Client: My target is an AlpA family phage regulatory protein from Acidovorax: MNHSPAFEGTLINRKTVQELTHKCPASIHNALNAKGPYFDPDFPRPIKLGMGRGNYWIEEEVRVWLAKQVALSRQPLRKGGAHN

My starting antibody Fv is: VH: DVQLQESGPSLVKPSQTLSLTCSVTGDSITSDGWSWIRKFPGNRLEYMGYVSQRGGTYYNPSLKSRISITRDTSKNQYYLDLNSVTTEDTATYYCANDDFDYWGQGTLVTVSA VL: DIVLTQSPATLSVTPGNSVSLSCRASQSVDDELHWYQQKSHESPRLLIKYASERDSGIPSRFSGSGSGTDFTLSINSVETEDFGMYFCQQDFDDAETFGGGTKLEIK

Predicted structure:
Amino acid sequence: MNHSPAFEGTLINRKTVQELTHKCPASIHNALNAKGPYFDPDFPRPIKLGMGRGNYWIEEEVRVWLAKQVALSRQPLRKGGAHN
Amino acid sequence: DVQLQESGPSLVKPSQTLSLTCSVTGDSITSDGWSWIRKFPGNRLEYMGYVSQRGGTYYNPSLKSRISITRDTSKNQYYLDLNSVTTEDTATYYCANDDFDYWGQGTLVTVSA
Amino acid sequence: DIVLTQSPATLSVTPGNSVSLSCRASQSVDDELHWYQQKSHESPRLLIKYASERDSGIPSRFSGSGSGTDFTLSINSVETEDFGMYFCQQDFDDAETFGGGTKLEIK
Repeated sequence: MNHSPAFEGTLINRKTVQELTHKCPASIHNALNAKGPYFDPDFPRPIKLGMGRGNYWIEEEVRVWLAKQVALSRQPLRKGGAHN
Repeated sequence: DVQLQESGPSLVKPSQTLSLTCSVTGDSITSDGWSWIRKFPGNRLEYMGYVSQRGGTYYNPSLKSRISITRDTSKNQYYLDLNSVTTEDTATYYCANDDFDYWGQGTLVTVSA
Repeated sequence: DIVLTQSPATLSVTPGNSVSLSCRASQSVDDELHWYQQKSHESPRLLIKYASERDSGIPSRFSGSGSGTDFTLSINSVETEDFGMYFCQQDFDDAETFGGGTKLEIK
């Protein structure tokens, strides 16, 4: 008998993402919109779980993104402006 | 599996506080956010506010400082307090989860002298 | 505030005919527009999410379209159990505004 590994992350909804990131709903939408000028390919993408309209995020991914933003904000600027 | 049930008074006098309870069964209230919505005579719906998974709150600016939403995780309940009610607060009050997938049956509250 | 304007306020239809219900937003809500049905003495029920996605168990005669500011709920071949109130609702911002509703009634 095979079974999937247990999921160990914490699922959070959009309003909790807003609390953690201090983003308003429009800012979250803009970060996820690949066609928009404010698209952030590193911003965690939501997942859907079953029925209903709820989008959920993995809290650990949001916190990794936050840590990256803190690190980028605290690095000296490099000549050429490249980012990893 | 998730069920919500509103309870509280059906009649409240003007200037008093309307206090309602939503009892949640089938899931822990810490696994979602929870909202209050009301339907006025004439069938208009108004979103009143919510309490998040982490206990943060949002309140509709139209209700400003009159509204308070709280929860008790040990009883698996969350609450609405609406202060200084007037007859214009007469409505059917619903509790619902954050995404409005699950709704209570609603409770009619009449504000009358 | 984002205002959702639903039209018509009342729509009379003979069962078997098709109808379209309109919801217009005062500013773009992208696809964060959802449709609910509320029959007499019942709680609202989610029909369409994200403008066009039917919720599980919703009959295929219901469909949604639109994005941005103009949205439509279509009911193909209305059945007698479809009569009641229909609401659009946005969650693009924290206000989570509902439209004023369209009453679908028997002609």

How does it sit?

Consultant: The models give it no dependable placement on the target. All structures and binding effects here are computed estimates, untested by experiment. Numbering runs sequentially along each chain.

Client: What about heavy-chain Phe100Leu + light-chain Phe92Tyr?

Consultant: Neither old residue has a known partner. Predicted binding is about unchanged, and the placement remains uncertain. The starting design stays the running best.

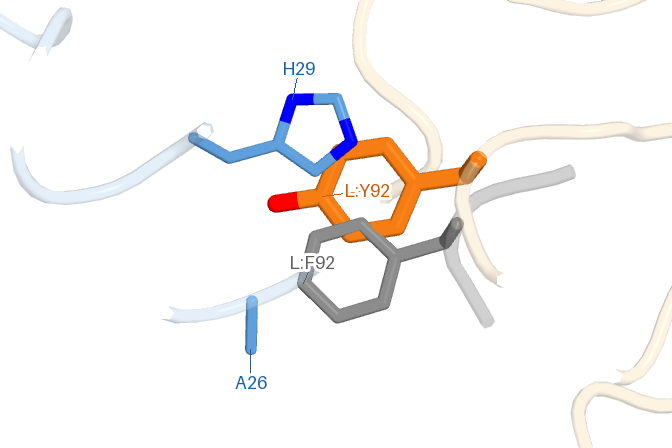
Light-chain Phe92Tyr with target Ala26 and His29; close-ups show old side chains gray, new ones orange and target residues blue. Dashes in these pictures mark polar contacts in a single prediction; the text follows the consensus of the predictions, so the two can differ.

Client: And heavy-chain Arg54Asn + Gly56Ser + Asp98Ser with light-chain Asp55Gly?

Consultant: These also lack defined contacts. The variant is predicted to bind more weakly. It sheds three charges, but without a settled pose I cannot say whether that matters.

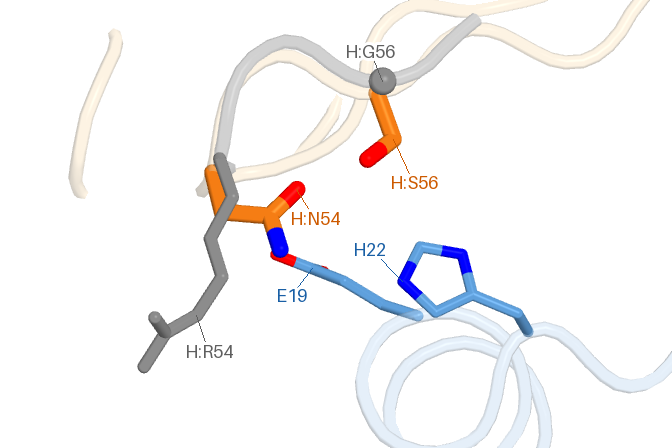
Heavy-chain Arg54Asn + Gly56Ser, superimposed, with target Glu19 and His22.

Client: Light-chain His34Glu + Phe92Leu + Asp94Thr?

Consultant: From the same unplaced start, these are predicted to destabilize the complex. No reliable interface emerges to explain why.

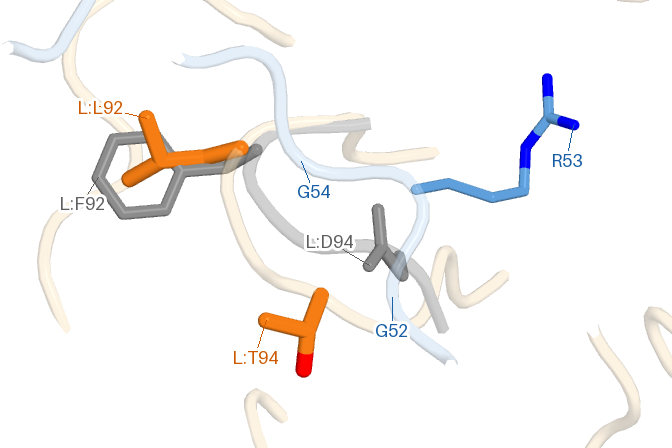
Light-chain Asp94Thr + Phe92Leu, superimposed, with target Gly52, Arg53 and Gly54.

Client: Heavy-chain Asp32Glu + Gln53Tyr + Tyr58Phe with light-chain Asp55Asn?

Consultant: Their original partners are unknown too. Predicted binding is weaker, with the docking still unresolved, so no single substitution can be blamed.

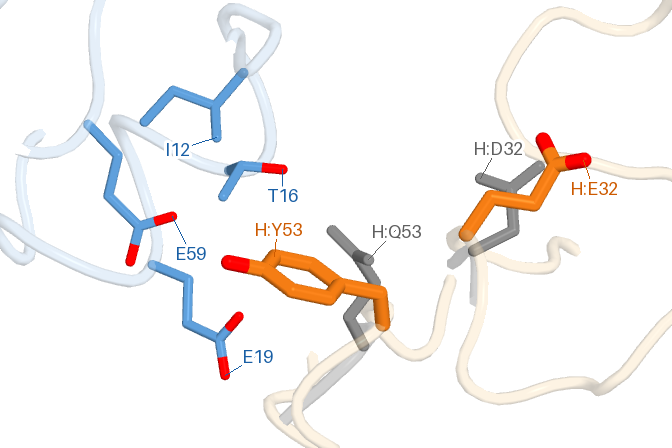
Heavy-chain Gln53Tyr + Asp32Glu, superimposed, with target Ile12, Thr16, Glu19 and Glu59.

Client: Light-chain His34Trp + Lys49Gln?

Consultant: One is in the first binding loop, the other in the framework, neither with established contacts. The pair is predicted to destabilize the complex, again without an interpretable pose. We keep the start.

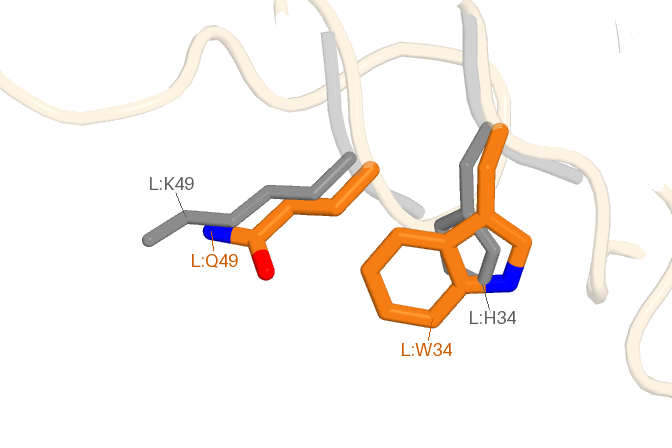
Light-chain Lys49Gln + His34Trp, superimposed, with no target residue near enough to draw.

Client: Heavy-chain Arg54Leu + Asp99Glu with light-chain Asp94Glu?

Consultant: None has an assigned partner beforehand. This variant is predicted to bind more tightly and becomes the running best, now with a defined pose. Heavy-chain Leu54 rests against target helix residues Thr16, Glu19 and Leu20. Heavy-chain Glu99 hydrogen-bonds to target Asn13 and Tyr56, and through its backbone to Arg53. Light-chain Glu94 only grazes target Gln18. Leucine's nonpolar surface and glutamate's extra reach plausibly help, though their shares are inseparable.

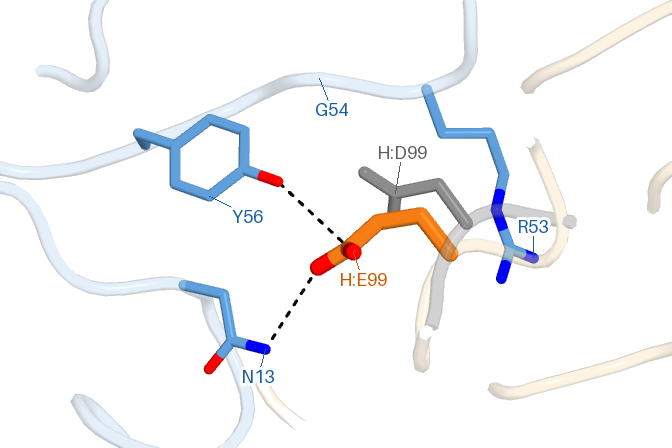
Heavy-chain Asp99Glu with target Asn13, Arg53, Gly54 and Tyr56.

Client: What about heavy-chain Ser52Glu + Asp98Trp + Asp101Met with light-chain Ser56Gly?

Consultant: Heavy-chain Ser52 hydrogen-bonds to target Glu19, Asp98 to target Asn13 while pairing with Lys15, and Asp101 to the target Arg53 backbone. Light-chain Ser56 touches target Met51. The variant is predicted to bind far more weakly, and the pose dissolves. Likely causes are an acid facing target Glu19 and greasy bulk replacing two polar anchors.

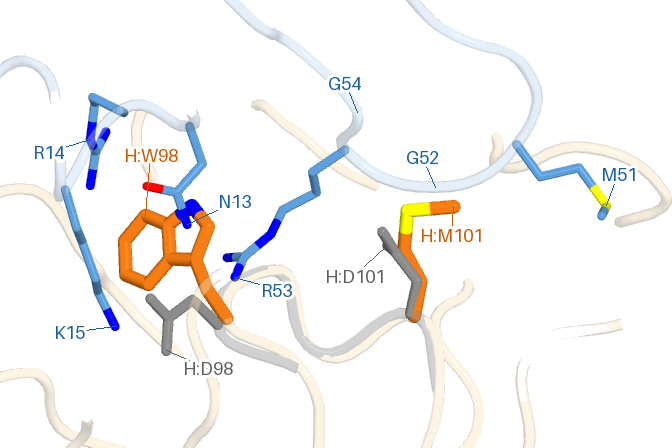
Heavy-chain Asp98Trp + Asp101Met, superimposed, with target Asn13 to Lys15 and Met51 to Gly54.

Client: Heavy-chain Ser52Thr + Phe100Leu?

Consultant: Ser52 has that bond to target Glu19, while Phe100 just brushes target Arg53. Together the substitutions are predicted to stabilize the complex, and both carry forward. Thr52 keeps the bond and adds packing against target Lys15, Thr16 and Glu19; Leu100 stays peripheral. I suspect threonine's extra methyl fills space while its hydroxyl keeps working, but it is not isolated.

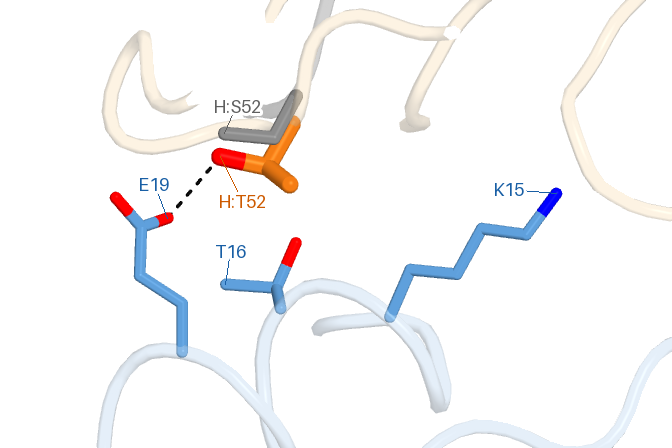
Heavy-chain Ser52Thr with target Lys15, Thr16 and Glu19.

Client: Heavy-chain Gln53Tyr + Gly55Tyr + Asp101His with light-chain Ser56Met?

Consultant: Heavy-chain Gln53 hydrogen-bonds to target Thr16 and the Leu11 and Asn13 backbones. Heavy-chain Gly55 skims target Glu19, Asp101 holds the target Arg53 backbone, and light-chain Ser56 meets target Met51. Predicted binding is much weaker, with no reliable placement left. Larger side chains probably crowd the interface, and tyrosine is unlikely to reproduce glutamine's bonds.

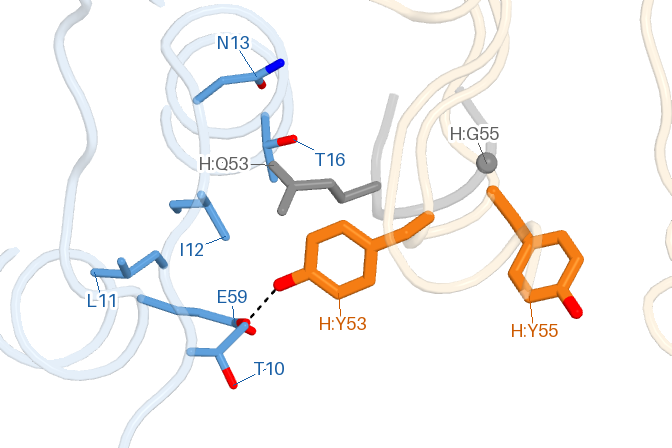
Heavy-chain Gln53Tyr + Gly55Tyr with target Thr10 to Asn13, Thr16 and Glu59.

Client: Heavy-chain Asn97Gly + light-chain Glu53Lys?

Consultant: The asparagine scarcely reaches target Tyr56, and the glutamate has no persistent contact. The pair is predicted to destabilize the complex severely. Neither new residue engages the target, but heavy-chain Asp98 loses its salt bridge to target Lys15, and packing loosens elsewhere. Glycine may slacken the loop, or lysine may disfavor a basic target surface; direct contacts do not explain it.

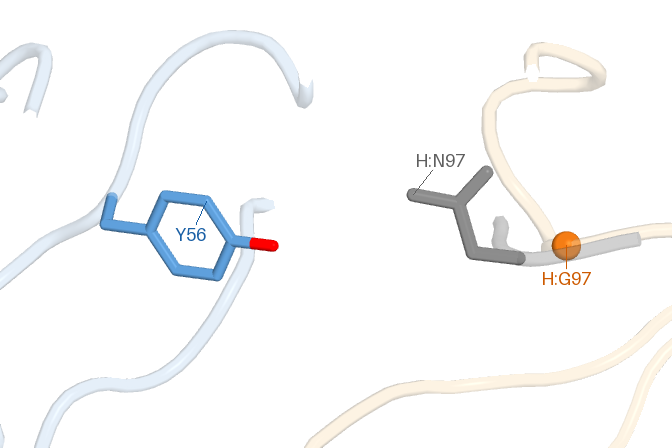
Heavy-chain Asn97Gly with target Tyr56.

Client: Light-chain Asp30Ala alone?

Consultant: Asp30 lies against target His29 and hydrogen-bonds to it. With alanine, the design is predicted to bind more tightly, making it the running best. The packing survives without the bond, and light-chain Phe92 gains contact with target His29 and a backbone bond to Ala26. A smaller residue may let the light chain settle against this helix, outweighing the loss of heavy-chain Asp98's salt bridge to target Lys15.

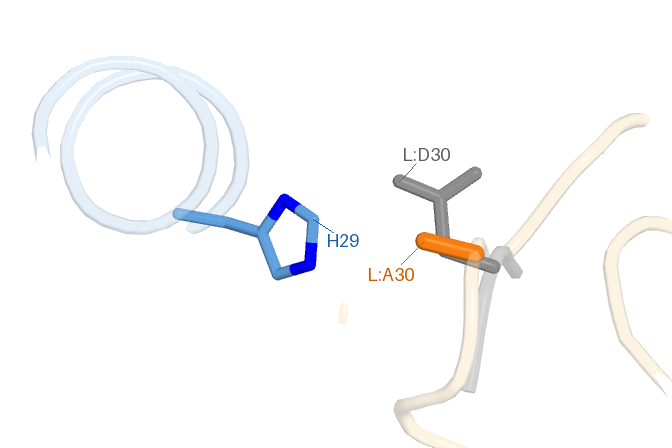
Light-chain Asp30Ala with target His29.

Client: Heavy-chain Ser31Met + Asp101Ser with light-chain Asp91Ser?

Consultant: Heavy-chain Ser31 grazes target Tyr56, and Asp101 bonds to the target Arg53 backbone. Light-chain Asp91 forms salt bridges with target Arg14 and Arg53. This variant is predicted to bind far more weakly. Both bridges and the Asp101 bond vanish, while methionine finds no partner. Removing two acids near target arginines is the likely cost.

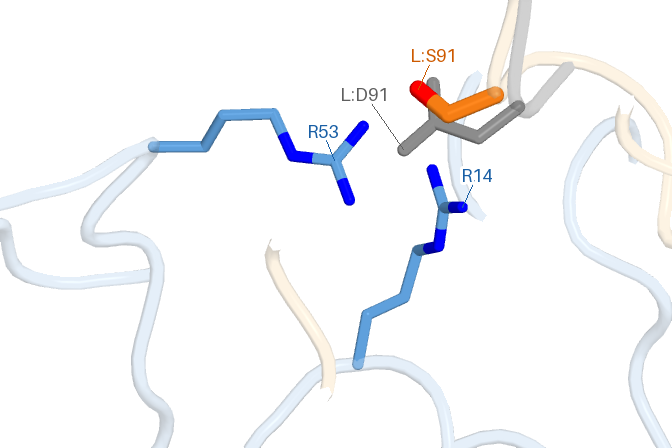
Light-chain Asp91Ser with target Arg14 and Arg53.

Client: And light-chain Asp91Gly by itself?

Consultant: That takes the same aspartate bridging both arginines, and is predicted to destabilize the complex. Glycine retains the backbone bond to target Arg14 but, like serine, forms neither bridge. This suggests the charge itself matters.

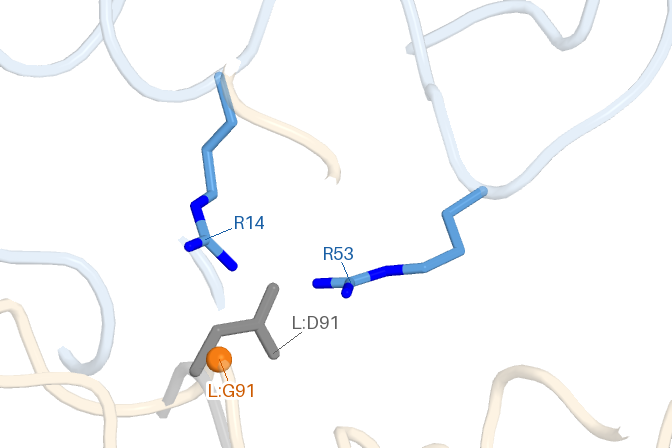
Light-chain Asp91Gly with target Arg14 and Arg53.

Client: Heavy-chain Gly33Arg?

Consultant: Gly33 makes only glancing contact with target Asn13. Arginine is predicted to weaken binding greatly, leaving no trustworthy pose. There is probably no room for it, and its charge would sit near target Lys15. Little contact need not mean free space.

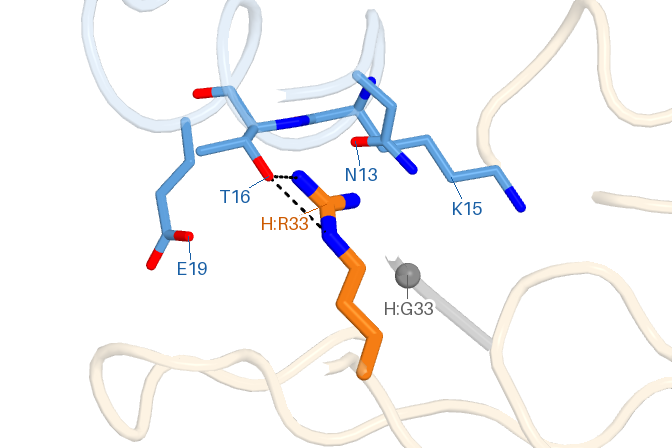
Heavy-chain Gly33Arg with target Asn13, Lys15, Thr16 and Glu19.

Client: Heavy-chain Leu54Ser + Glu99Asp with light-chain Glu94Asp?

Consultant: Heavy-chain Leu54 covers target Thr16, Glu19 and Leu20, Glu99 bonds to target Asn13 and Arg53, and light-chain Glu94 leans on target Pro25. Shortening all three is predicted to destabilize the complex sharply. Heavy-chain Ser54 bonds to target Glu19 and light-chain Asp94 to target Gln18, but the leucine's packing is gone and heavy-chain Asp99 hardly reaches the target. The new bonds apparently cannot repay the lost coverage and reach.

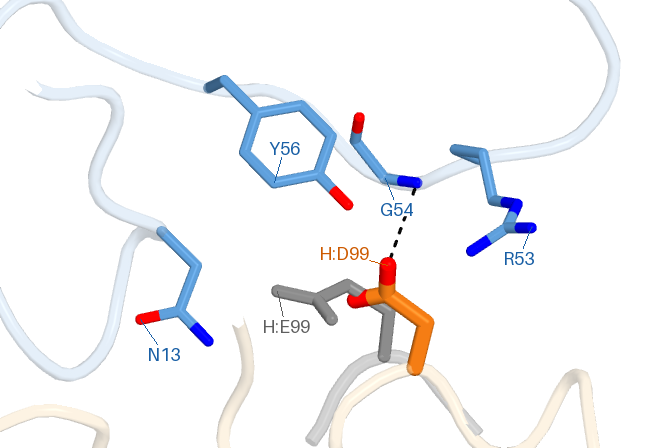
Heavy-chain Glu99Asp with target Asn13, Arg53, Gly54 and Tyr56.

Client: Light-chain Asp55His?

Consultant: Asp55 hydrogen-bonds to the backbone of target Gly52. With histidine, the design is predicted to bind more weakly. The ring touches Gly52 without bonding, so a compact acceptor seems better suited. The Asp30Ala variant remains the running best.

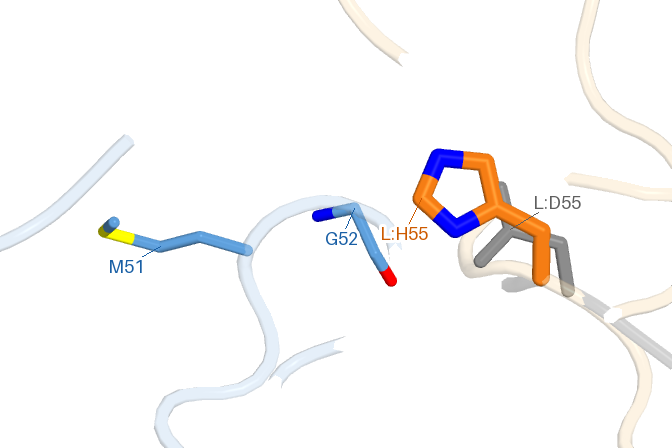
Light-chain Asp55His with target Met51 and Gly52.

Client: Heavy-chain Leu54Tyr with light-chain Phe92Tyr + Asp93Glu + Ala95Pro?

Consultant: Heavy-chain Leu54 covers its helical patch. Light-chain Phe92 contacts target Ala26 and His29, Asp93 brushes target Pro25, and Ala95 has no lasting partner. The combination is predicted to stabilize the complex and is kept. Heavy-chain Tyr54 preserves the packing and adds hydrogen bonds to target Glu59 and Arg63, as a ring tipped with a hydroxyl can. Light-chain Tyr92 keeps its contacts, Glu93 and Pro95 make no steady ones, and Glu96 gains a salt bridge to target Arg14. Tyr54 is the clearest direct gain, but proline may also shape the light-chain loop.

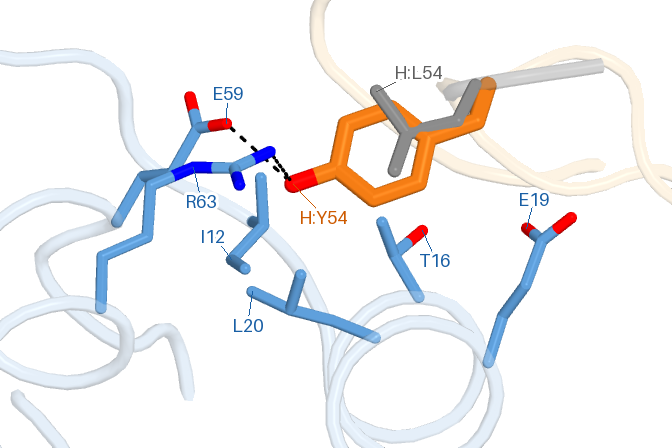
Heavy-chain Leu54Tyr with target Ile12, Thr16, Glu19, Leu20, Glu59 and Arg63.

Client: Where does that leave the design?

Consultant: That variant is the best overall, with a well-defined modeled interface and far tighter predicted binding than the start: VH: DVQLQESGPSLVKPSQTLSLTCSVTGDSITSDGWSWIRKFPGNRLEYMGYVTQYGGTYYNPSLKSRISITRDTSKNQYYLDLNSVTTEDTATYYCANDELDYWGQGTLVTVSA VL: DIVLTQSPATLSVTPGNSVSLSCRASQSVADELHWYQQKSHESPRLLIKYASERDSGIPSRFSGSGSGTDFTLSINSVETEDFGMYFCQQDYEEPETFGGGTKLEIK

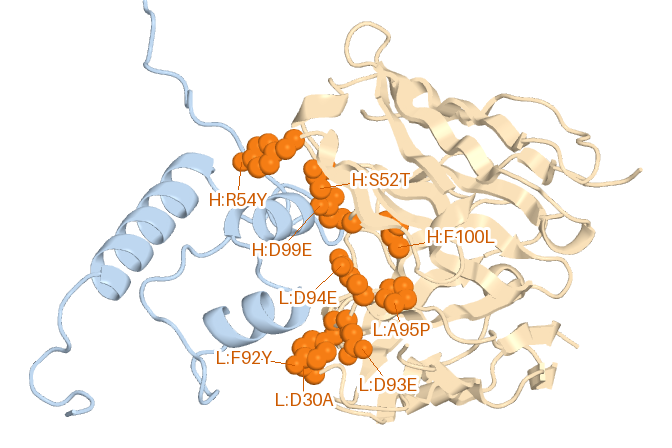
The final complex, with the target pale blue, the binder pale orange and side chains differing from the start as orange spheres.

Client: What does this target want from a binder?

Consultant: The predictions favor acids facing its basic residues: light-chain Asp91 between target Arg14 and Arg53, supported by light-chain Glu32 and Glu96. Around target Asn13 and Tyr56 and the Gly52 to Gly54 backbone, they favor hydrogen-bonding groups of suitable length: heavy-chain Asp32, Gln53, Asp98, Glu99 and Asp101, plus light-chain Asp55.

The target helix bearing Thr16, Glu19 and Leu20 suits packing combined with hydrogen bonding, from heavy-chain Thr52 and Tyr54. Beside target His29, alanine is favored over aspartate at light-chain 30, with an aromatic at light-chain 92 nearby.

The predictions disfavor arginine at heavy-chain 33, removing the light-chain 91 charge, and histidine at light-chain 55. Less certainly, since these changes come in groups, avoid shortening heavy-chain 54 and 99, putting an acid against target Glu19, or replacing the polar anchors with bulky side chains.